# Reading a Minibinder Interface on a YdhG-like Protein

The target, a bacterial YdhG-like domain-containing protein: MEAFDDIHARLRAVMLDNAPGQVVGKDEAGDLVVRTAAVDPKTGQPGWFGTVTIKKSYVAYHLMPLYTDAALSESVSPALAKRRQGKTCFNFKAVDEALFGELALLTRRAAGL

The starting minibinder, 63 residues long: MKKRKIRKVRAVLKEDENGIKYYEVEVQYEDEPDEWYDDGDYYWPIYSKKEAEKIVKELEKEQ

Backbone model:
């Protein structure tokens, strides 16, 4: 398994295990898309909840509720914030058990738990 | 965090698993010229080409 494949598999599990009630839209090698159960009126399709995607030199974990939920965004720890790109993304070049644990909790909160 | 110096900015047309086209704005940094990062400061997906181009121009001006 390539290093990014292992990171992606771990982060895929984090998102899927902690987003009950969300809908898998795409689950391919290196590319997970999770949708909301609610339909986005702009497209007529379920909205975006989050993604986990292998990029050229990192794995990106996106969590869309961070865009609109200020309390959730403010709960991001200083350590996790070091991996943050903008509001919704966290980028990883290595497995980090502690930060992945923090992402699990953040993802559960984003999903309404 | 530290402000990294932007080398290039682009809008990339993509298609989701439902066939809906959208744009992402990506940035490339001078210290890592072989990699593109999704810009996370703007709400995405972006469905308007004009809005995506506006964001690209705004980011280019922040050099």
């Amino acid at each position: 398994m390539e290093a990014f494949d292992d990171i992606h598999a771990r982060l895929r599990a984090v998102m899927l295990d902690n987003a009950p009630g969300q809908v898998v839209g795409k689950d391919e090698a290196g590319d997970l898309v999770v949708r909301t159960a609610a339909v986005d009126p702009k497209t007529g399709q379920p909205g975006w909840f989050g993604t986990v995607t292998i990029k050229k030199s990192y794995v990106a974990y996106h969590l869309m509720p961070l865009y609109t939920d200020a309390a959730l965004s403010e709960s991001v720890s200083p350590a996790l914030a070091k991996r943050r790109q903008g509001k919704t993304c966290f980028n990883f070049k290595a497995v980090d058990e502690a930060l992945f644990g923090e992402l699990a909790l953040l993802t559960r909160r984003a999903a309404g738990l | 965090m530290k402000k990294r110096k932007i080398r290039k900015v682009r809008a990339v047309l993509k298609e989701d698993e439902n066939g809906i086209k959208y744009y992402e704005v990506e940035v490339q940094y001078e210290d890592e010229p072989d990699e593109w990062y999704d810009d996370g400061d703007y709400y995405w997906p972006i469905y308007s080409k004009k809005e995506a181009e506006k964001i690209v121009k705004e980011l280019e001006k922040e050099q």

The target's site combines a hydrophobic patch (Trp48, Met64, Tyr67) beside His62, loops bearing Ser57, Tyr58 and Gln85 through Thr88, and positive charges such as Arg35, Lys55 and Lys93. The binder meets it mainly with a long loop rich in acidic and aromatic residues.

All structures and outcomes here are computed predictions, untested by experiment. Mutations are always in the binder, and target residues are identified as such.

## 1. Asp34 to Asn, Asp41 to Glu

Asp34 hydrogen-bonds through its backbone to target Lys56, while Asp41 only grazes the site. Predicted binding is essentially unchanged, so the starting design stays. Asn34 keeps the bond, as expected of a backbone contact, and Glu41 reaches target Lys87 without evident benefit.

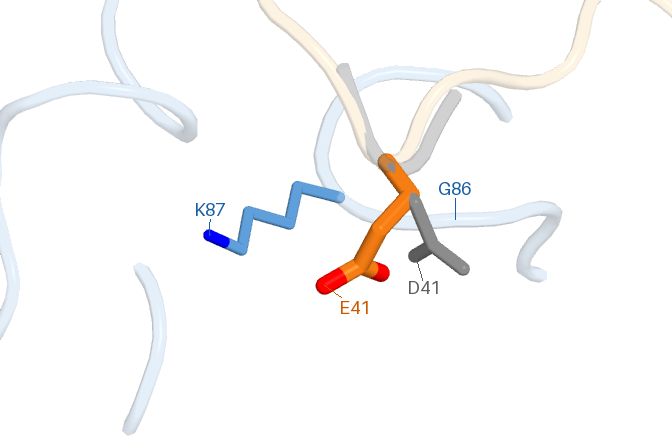
Asp41 to Glu, with the old side chain gray, the new one orange, and target Gly86 and Lys87 blue. In every panel, a dashed line is a polar contact in that particular model; the text goes by what most predictions agree on, which may be fewer bonds.

## 2. Asp34 to Tyr, Trp36 to Leu

The backbones of Asp34 and Trp36 bond to target Lys56 and Tyr58, respectively. The modelled interface deteriorates sharply, and the binder cannot be placed reliably. The original side chains may support the loop's shape, but either mutation could be responsible.

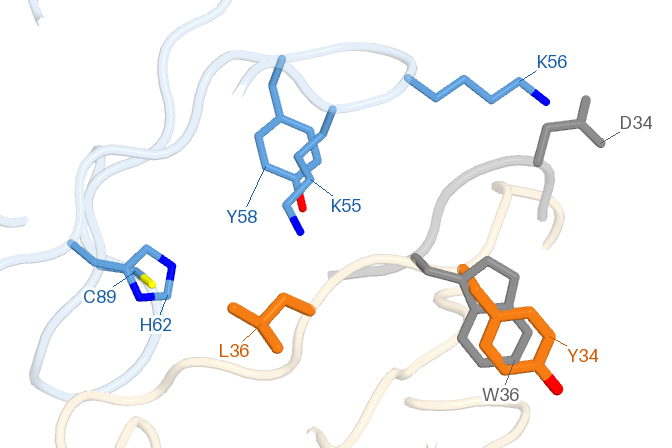
Asp34 to Tyr and Trp36 to Leu, overlaid on the earlier pose near target Lys56, Tyr58 and His62.

## 3. Asn18 to Ser, Tyr47 to Phe

Asn18 rests against target Gln45, and Tyr47 against target Thr43. Computed binding goes down. Phe47 keeps its contact, whereas Ser18 finds no lasting partner. Serine may be too short, although the missing tyrosine hydroxyl could also matter.

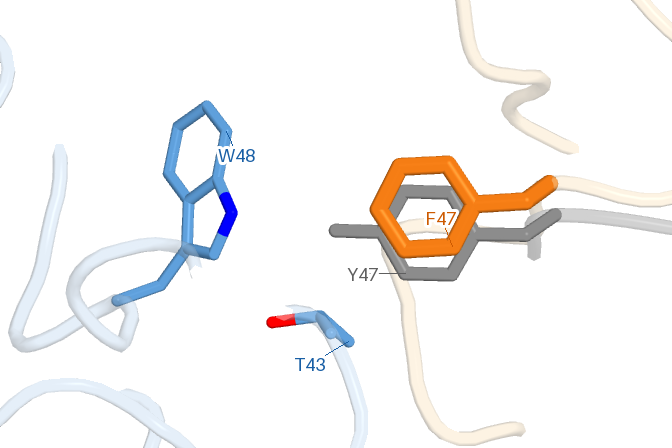
Tyr47 to Phe beside target Thr43 and Trp48.

## 4. Glu35 to Arg, Tyr42 to Ile

Glu35 hydrogen-bonds to the backbone and side chain of target Ser57 and lies against target Tyr58; Tyr42 skims target Tyr67. This design underperforms in silico.

Ile42 remains peripheral. Arg35 still bonds to target Ser57 but brings its positive charge close to target Lys56. The binder shifts, losing Glu32's salt bridge to target Lys93 and Asp34's backbone bond. Charge repulsion is a plausible contributor.

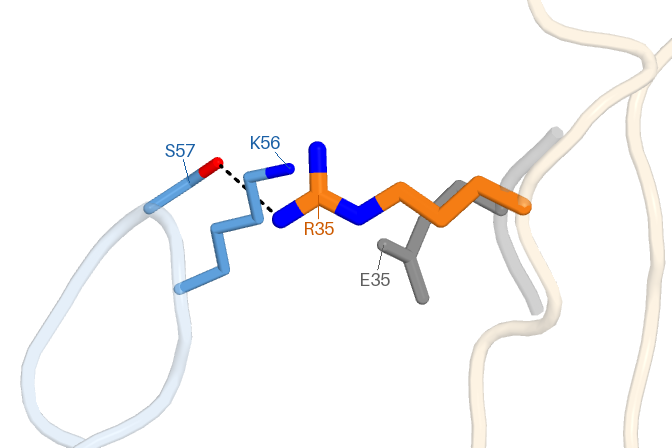
Glu35 to Arg near target Lys56 and Ser57, with the old binder overlaid on the new pose.

## 5. Glu17 to Gln, Glu32 to Trp

Glu17 touches target Gly25 and Lys26 and forms a salt bridge with target Arg35; Glu32 pairs with target Lys93. Predicted binding is far weaker, and no dependable pose emerges. Removing both charges probably releases anchors on this basic surface, though their separate importance is unknown.

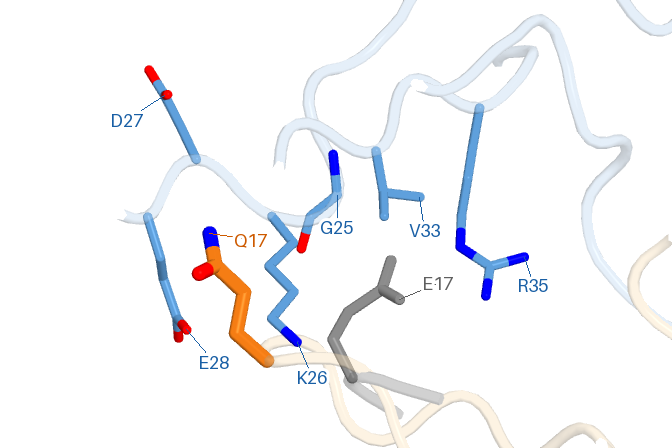
Glu17 to Gln near target Gly25, Lys26 and Arg35.

## 6. Tyr42 to Lys, Trp44 to Phe

Tyr42 brushes target Tyr67, while Trp44 nestles against target Trp48, His62 and Met64. Computed binding holds about level, and the starting design remains the best design so far.

Phe44 reaches the same partners, suggesting that a smaller ring suffices. Lys42 stays marginal, and Tyr43 loses its backbone bond to target Tyr67.

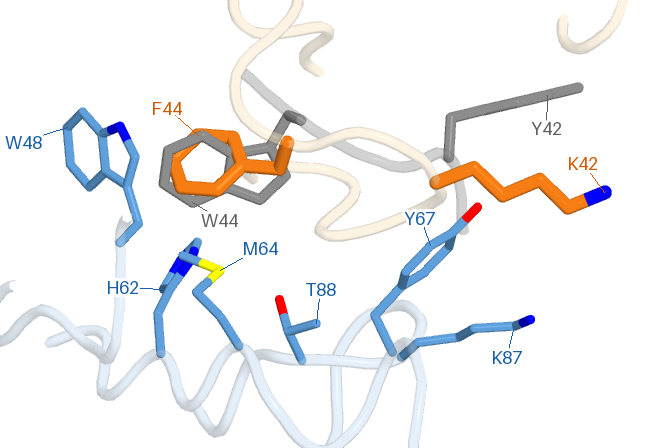
Tyr42 to Lys and Trp44 to Phe, with target Trp48, His62, Met64 and Tyr67.

## 7. Tyr43 to Pro, Trp44 to Phe

Tyr43 meets target Tyr67 through packing and a backbone bond, and Trp44 covers the hydrophobic patch. The pair is predicted to boost binding, and both mutations are carried forward.

Pro43 touches target Tyr67 and Thr88, and Phe44 adds target Thr51. Asp38 trades its salt bridge to target Lys55 and hydrogen bond to target His62 for a backbone bond to target Gln85. Proline may settle the loop around the smaller ring, but neither mutation is tested alone.

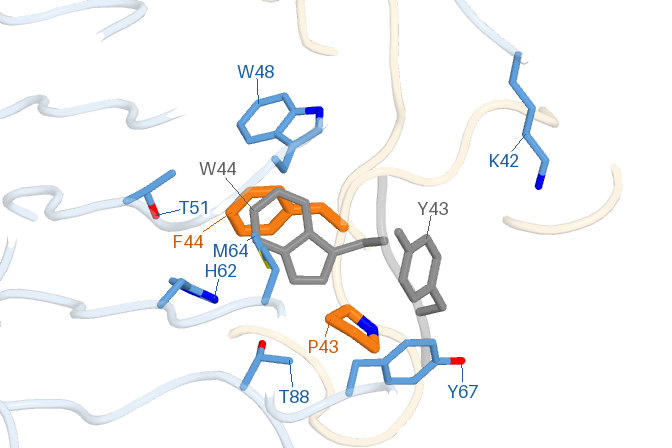
Tyr43 to Pro and Trp44 to Phe among target Trp48, Thr51, Met64, Tyr67 and Thr88.

## 8. Tyr22 to Trp, Glu35 to Asp

Tyr22 leans on target Trp48, and Glu35 engages target Ser57 and Tyr58. Against design 7, computed binding goes down steeply.

Trp22 keeps its partner, but Asp35 retains only the bond to target Ser57's side chain. Glu17 also loses its salt bridge to target Arg35. The shorter acid may lack reach, while the larger ring may displace its neighbours.

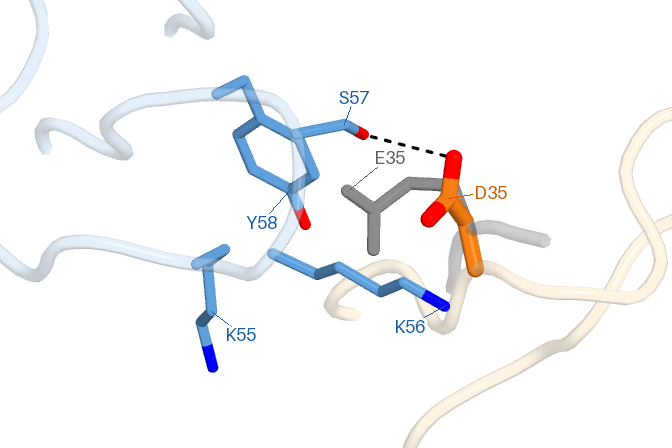
Glu35 to Asp beside target Lys56, Ser57 and Tyr58.

## 9. Tyr22 to Phe, Tyr37 to Lys

Tyr22 contacts target Trp48, while Tyr37 spans target Tyr58, Gln85 and Asn91. The design underperforms by a wide margin in silico.

Phe22 preserves its contact, but Lys37 touches only target Tyr58, and Glu32, Glu35 and Trp36 lose interactions. A flexible cation probably substitutes poorly for a broad ring on this basic surface, though position 22 may contribute.

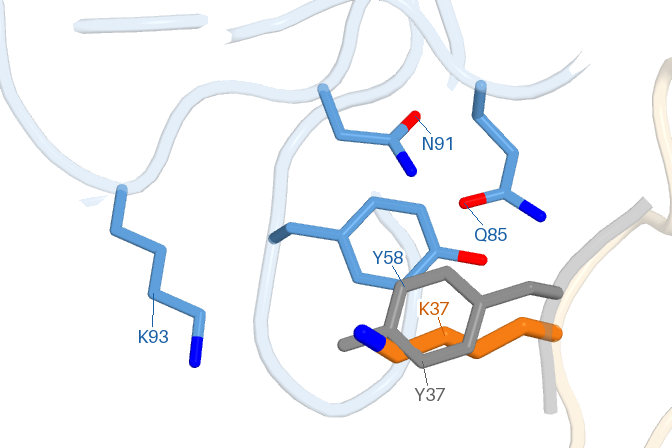
Tyr37 to Lys among target Tyr58, Gln85, Asn91 and Lys93.

## 10. Asn18 to Leu, Glu35 to Asn

Asn18 meets target Gln45, and Glu35 holds target Ser57 and Tyr58. The modelled interface deteriorates. Leu18 adds contact with target Arg35, but Asn35, like aspartate, keeps just the bond to target Ser57's side chain. This again suggests that length matters at position 35.

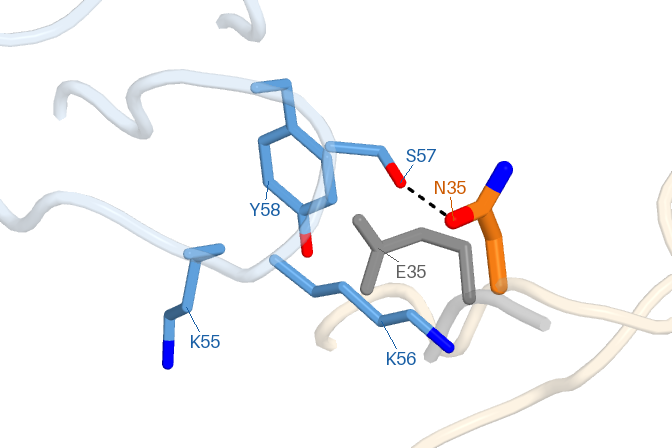
Glu35 to Asn near target Ser57 and Tyr58.

## 11. Asp41 to Gly, Pro43 to Phe

Asp41 sits at the fringe of the site, and Pro43 rests on target Tyr67 and Thr88. These mutations are predicted to diminish binding.

Phe43 makes no persistent contact, and Asp38 and Phe44 stop packing against target His62. Adding glycine while removing proline may leave the loop too flexible.

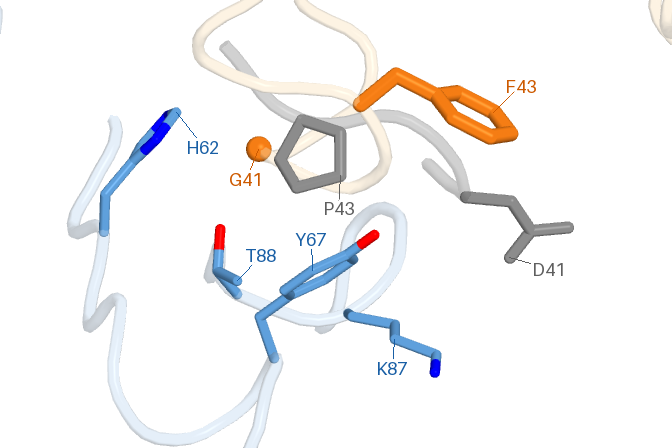
Asp41 to Gly and Pro43 to Phe, with target His62, Tyr67 and Thr88.

## 12. Val27 to Ala, Phe44 to Pro

Val27, in the binder's second strand, scarcely reaches target Gln85; Phe44 contacts target Trp48, Thr51, His62 and Met64. Predicted binding is weaker.

Ala27 has no stable partner, and Pro44 retains only target Trp48. Proline probably covers too little of the patch, although trimming valine could also loosen the binder's fold.

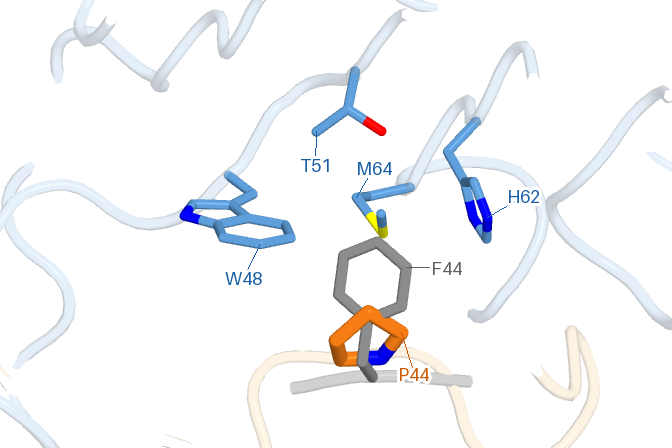
Phe44 to Pro facing target Trp48, Thr51, His62 and Met64.

## 13. Met1 to Gly, Asp39 to Tyr

Met1 makes no regular target contact, and Asp39 only grazes target Gln85. The modelled interface improves over design 7, making this the best design so far.

Gly1 remains unengaged, while Tyr39 lies against target Gln85 and Gly86. Asp38 regains its salt bridge to target Lys55, although Phe44 leaves target His62. The new ring is the likelier contributor, since a glycine exposes backbone on which an aromatic group can rest.

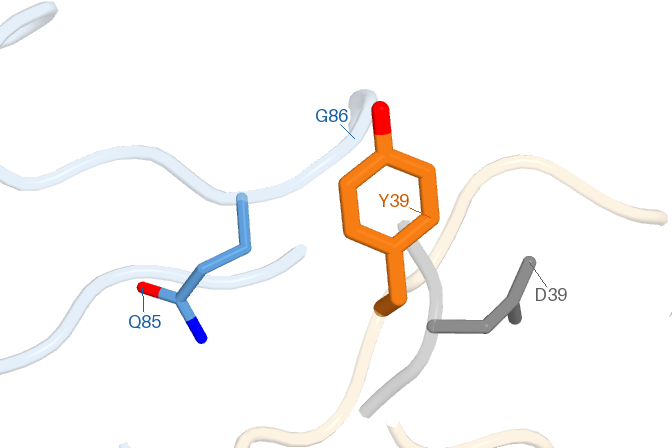
Asp39 to Tyr beside target Gln85 and Gly86.

## 14. Glu35 to Asp, Phe44 to Tyr

Glu35 still engages target Ser57 and Tyr58, and Phe44 touches target Trp48 and Met64. Predicted binding is much weaker than for design 13.

Tyr44 adds target His62, but Asp35 again keeps only its bond to target Ser57's side chain, and Asp38 loses backbone bonds to target Tyr58 and Gln85. The parallel with design 8 implicates the shortened acid, though a hydroxyl in the hydrophobic patch could add a cost.

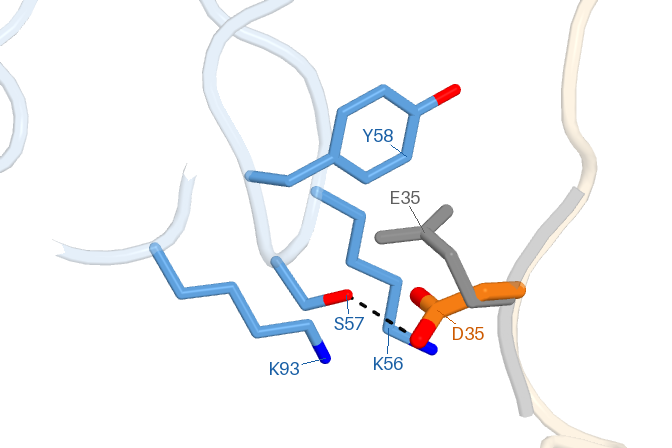
Glu35 to Asp with target Ser57, Tyr58 and Lys93.

## 15. Lys2 to Asn, Pro43 to Tyr

Lys2 has no consistent target partner, and Pro43 now touches only target Tyr67. This design outperforms design 13 in silico, and both mutations are kept.

Asn2 stays unengaged, Tyr43 spans target Tyr67 and Thr68, and Glu26 gains a salt bridge to target Lys55. Broader packing may help. Since design 7 removes this same tyrosine, the preference at position 43 may depend on its neighbours.

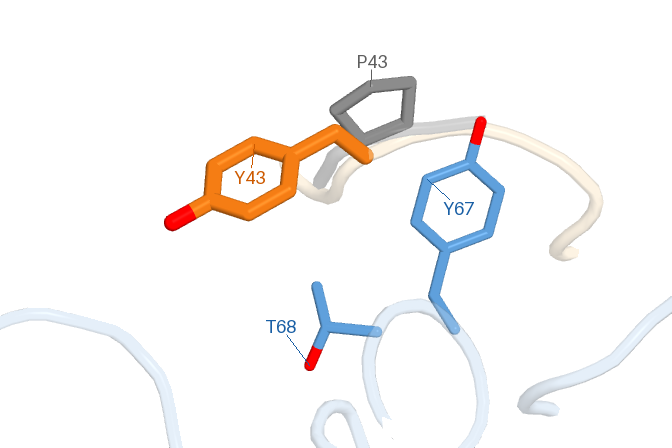
Pro43 to Tyr alongside target Tyr67 and Thr68.

## 16. Asp38 to Glu, Asp41 to Tyr

Asp38 pairs with target Lys55, hydrogen-bonds to target His62, touches target Cys89, and bonds through its backbone to target Tyr58 and Gln85. Asp41 is peripheral. The mutations are predicted to diminish binding greatly.

Glu38 keeps the salt bridge but loses target Gln85 and Cys89, while Tyr41 meets target Gly86. The longer acid may strain a close fit, but the contacts do not fully explain so large a drop.

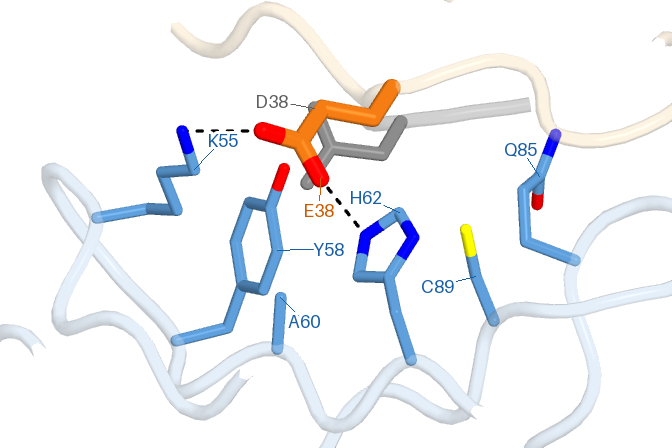
Asp38 to Glu among target Lys55, Tyr58, His62, Gln85 and Cys89.

## The final design

Design 15 is the best overall, with a confidently modelled interface and far stronger predicted binding than the start. It carries Met1 to Gly, Lys2 to Asn, Asp39 to Tyr and Trp44 to Phe.

Its sequence: GNKRKIRKVRAVLKEDENGIKYYEVEVQYEDEPDEWYDYGDYYFPIYSKKEAEKIVKELEKEQ

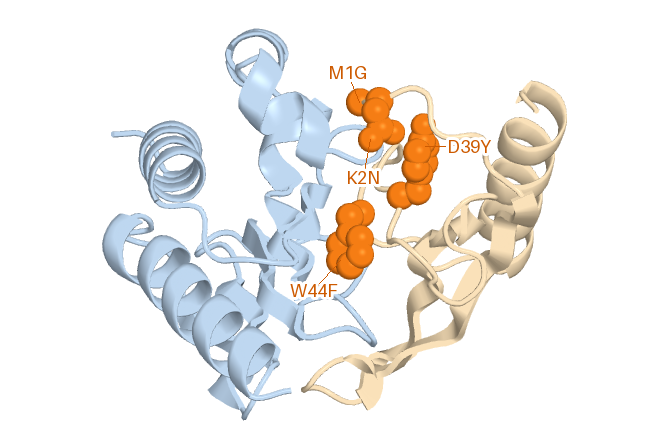
The final complex, with the target pale blue, the binder pale orange and side chains that differ from the start as orange spheres.

## What this target wants

Because mutations come in pairs, individual preferences are inferences. The predictions favor acids of particular lengths: Glu35 reaching target Ser57 and Tyr58, and the shorter Asp38 beside target Lys55 and His62. They also favor keeping Glu17 and Glu32 opposite target Arg35 and Lys93.

For packing, they favor aromatic rings: Tyr37 against target Tyr58, Tyr39 over target Gln85 and Gly86, and Phe44 on target Trp48 and Met64. Position 43 accepts tyrosine or proline against target Tyr67, depending on context.

They argue against shortening Glu35 or reversing its charge, lengthening Asp38, removing the flanking salt bridges, and giving up the aromatic rings at positions 36, 37 and 44.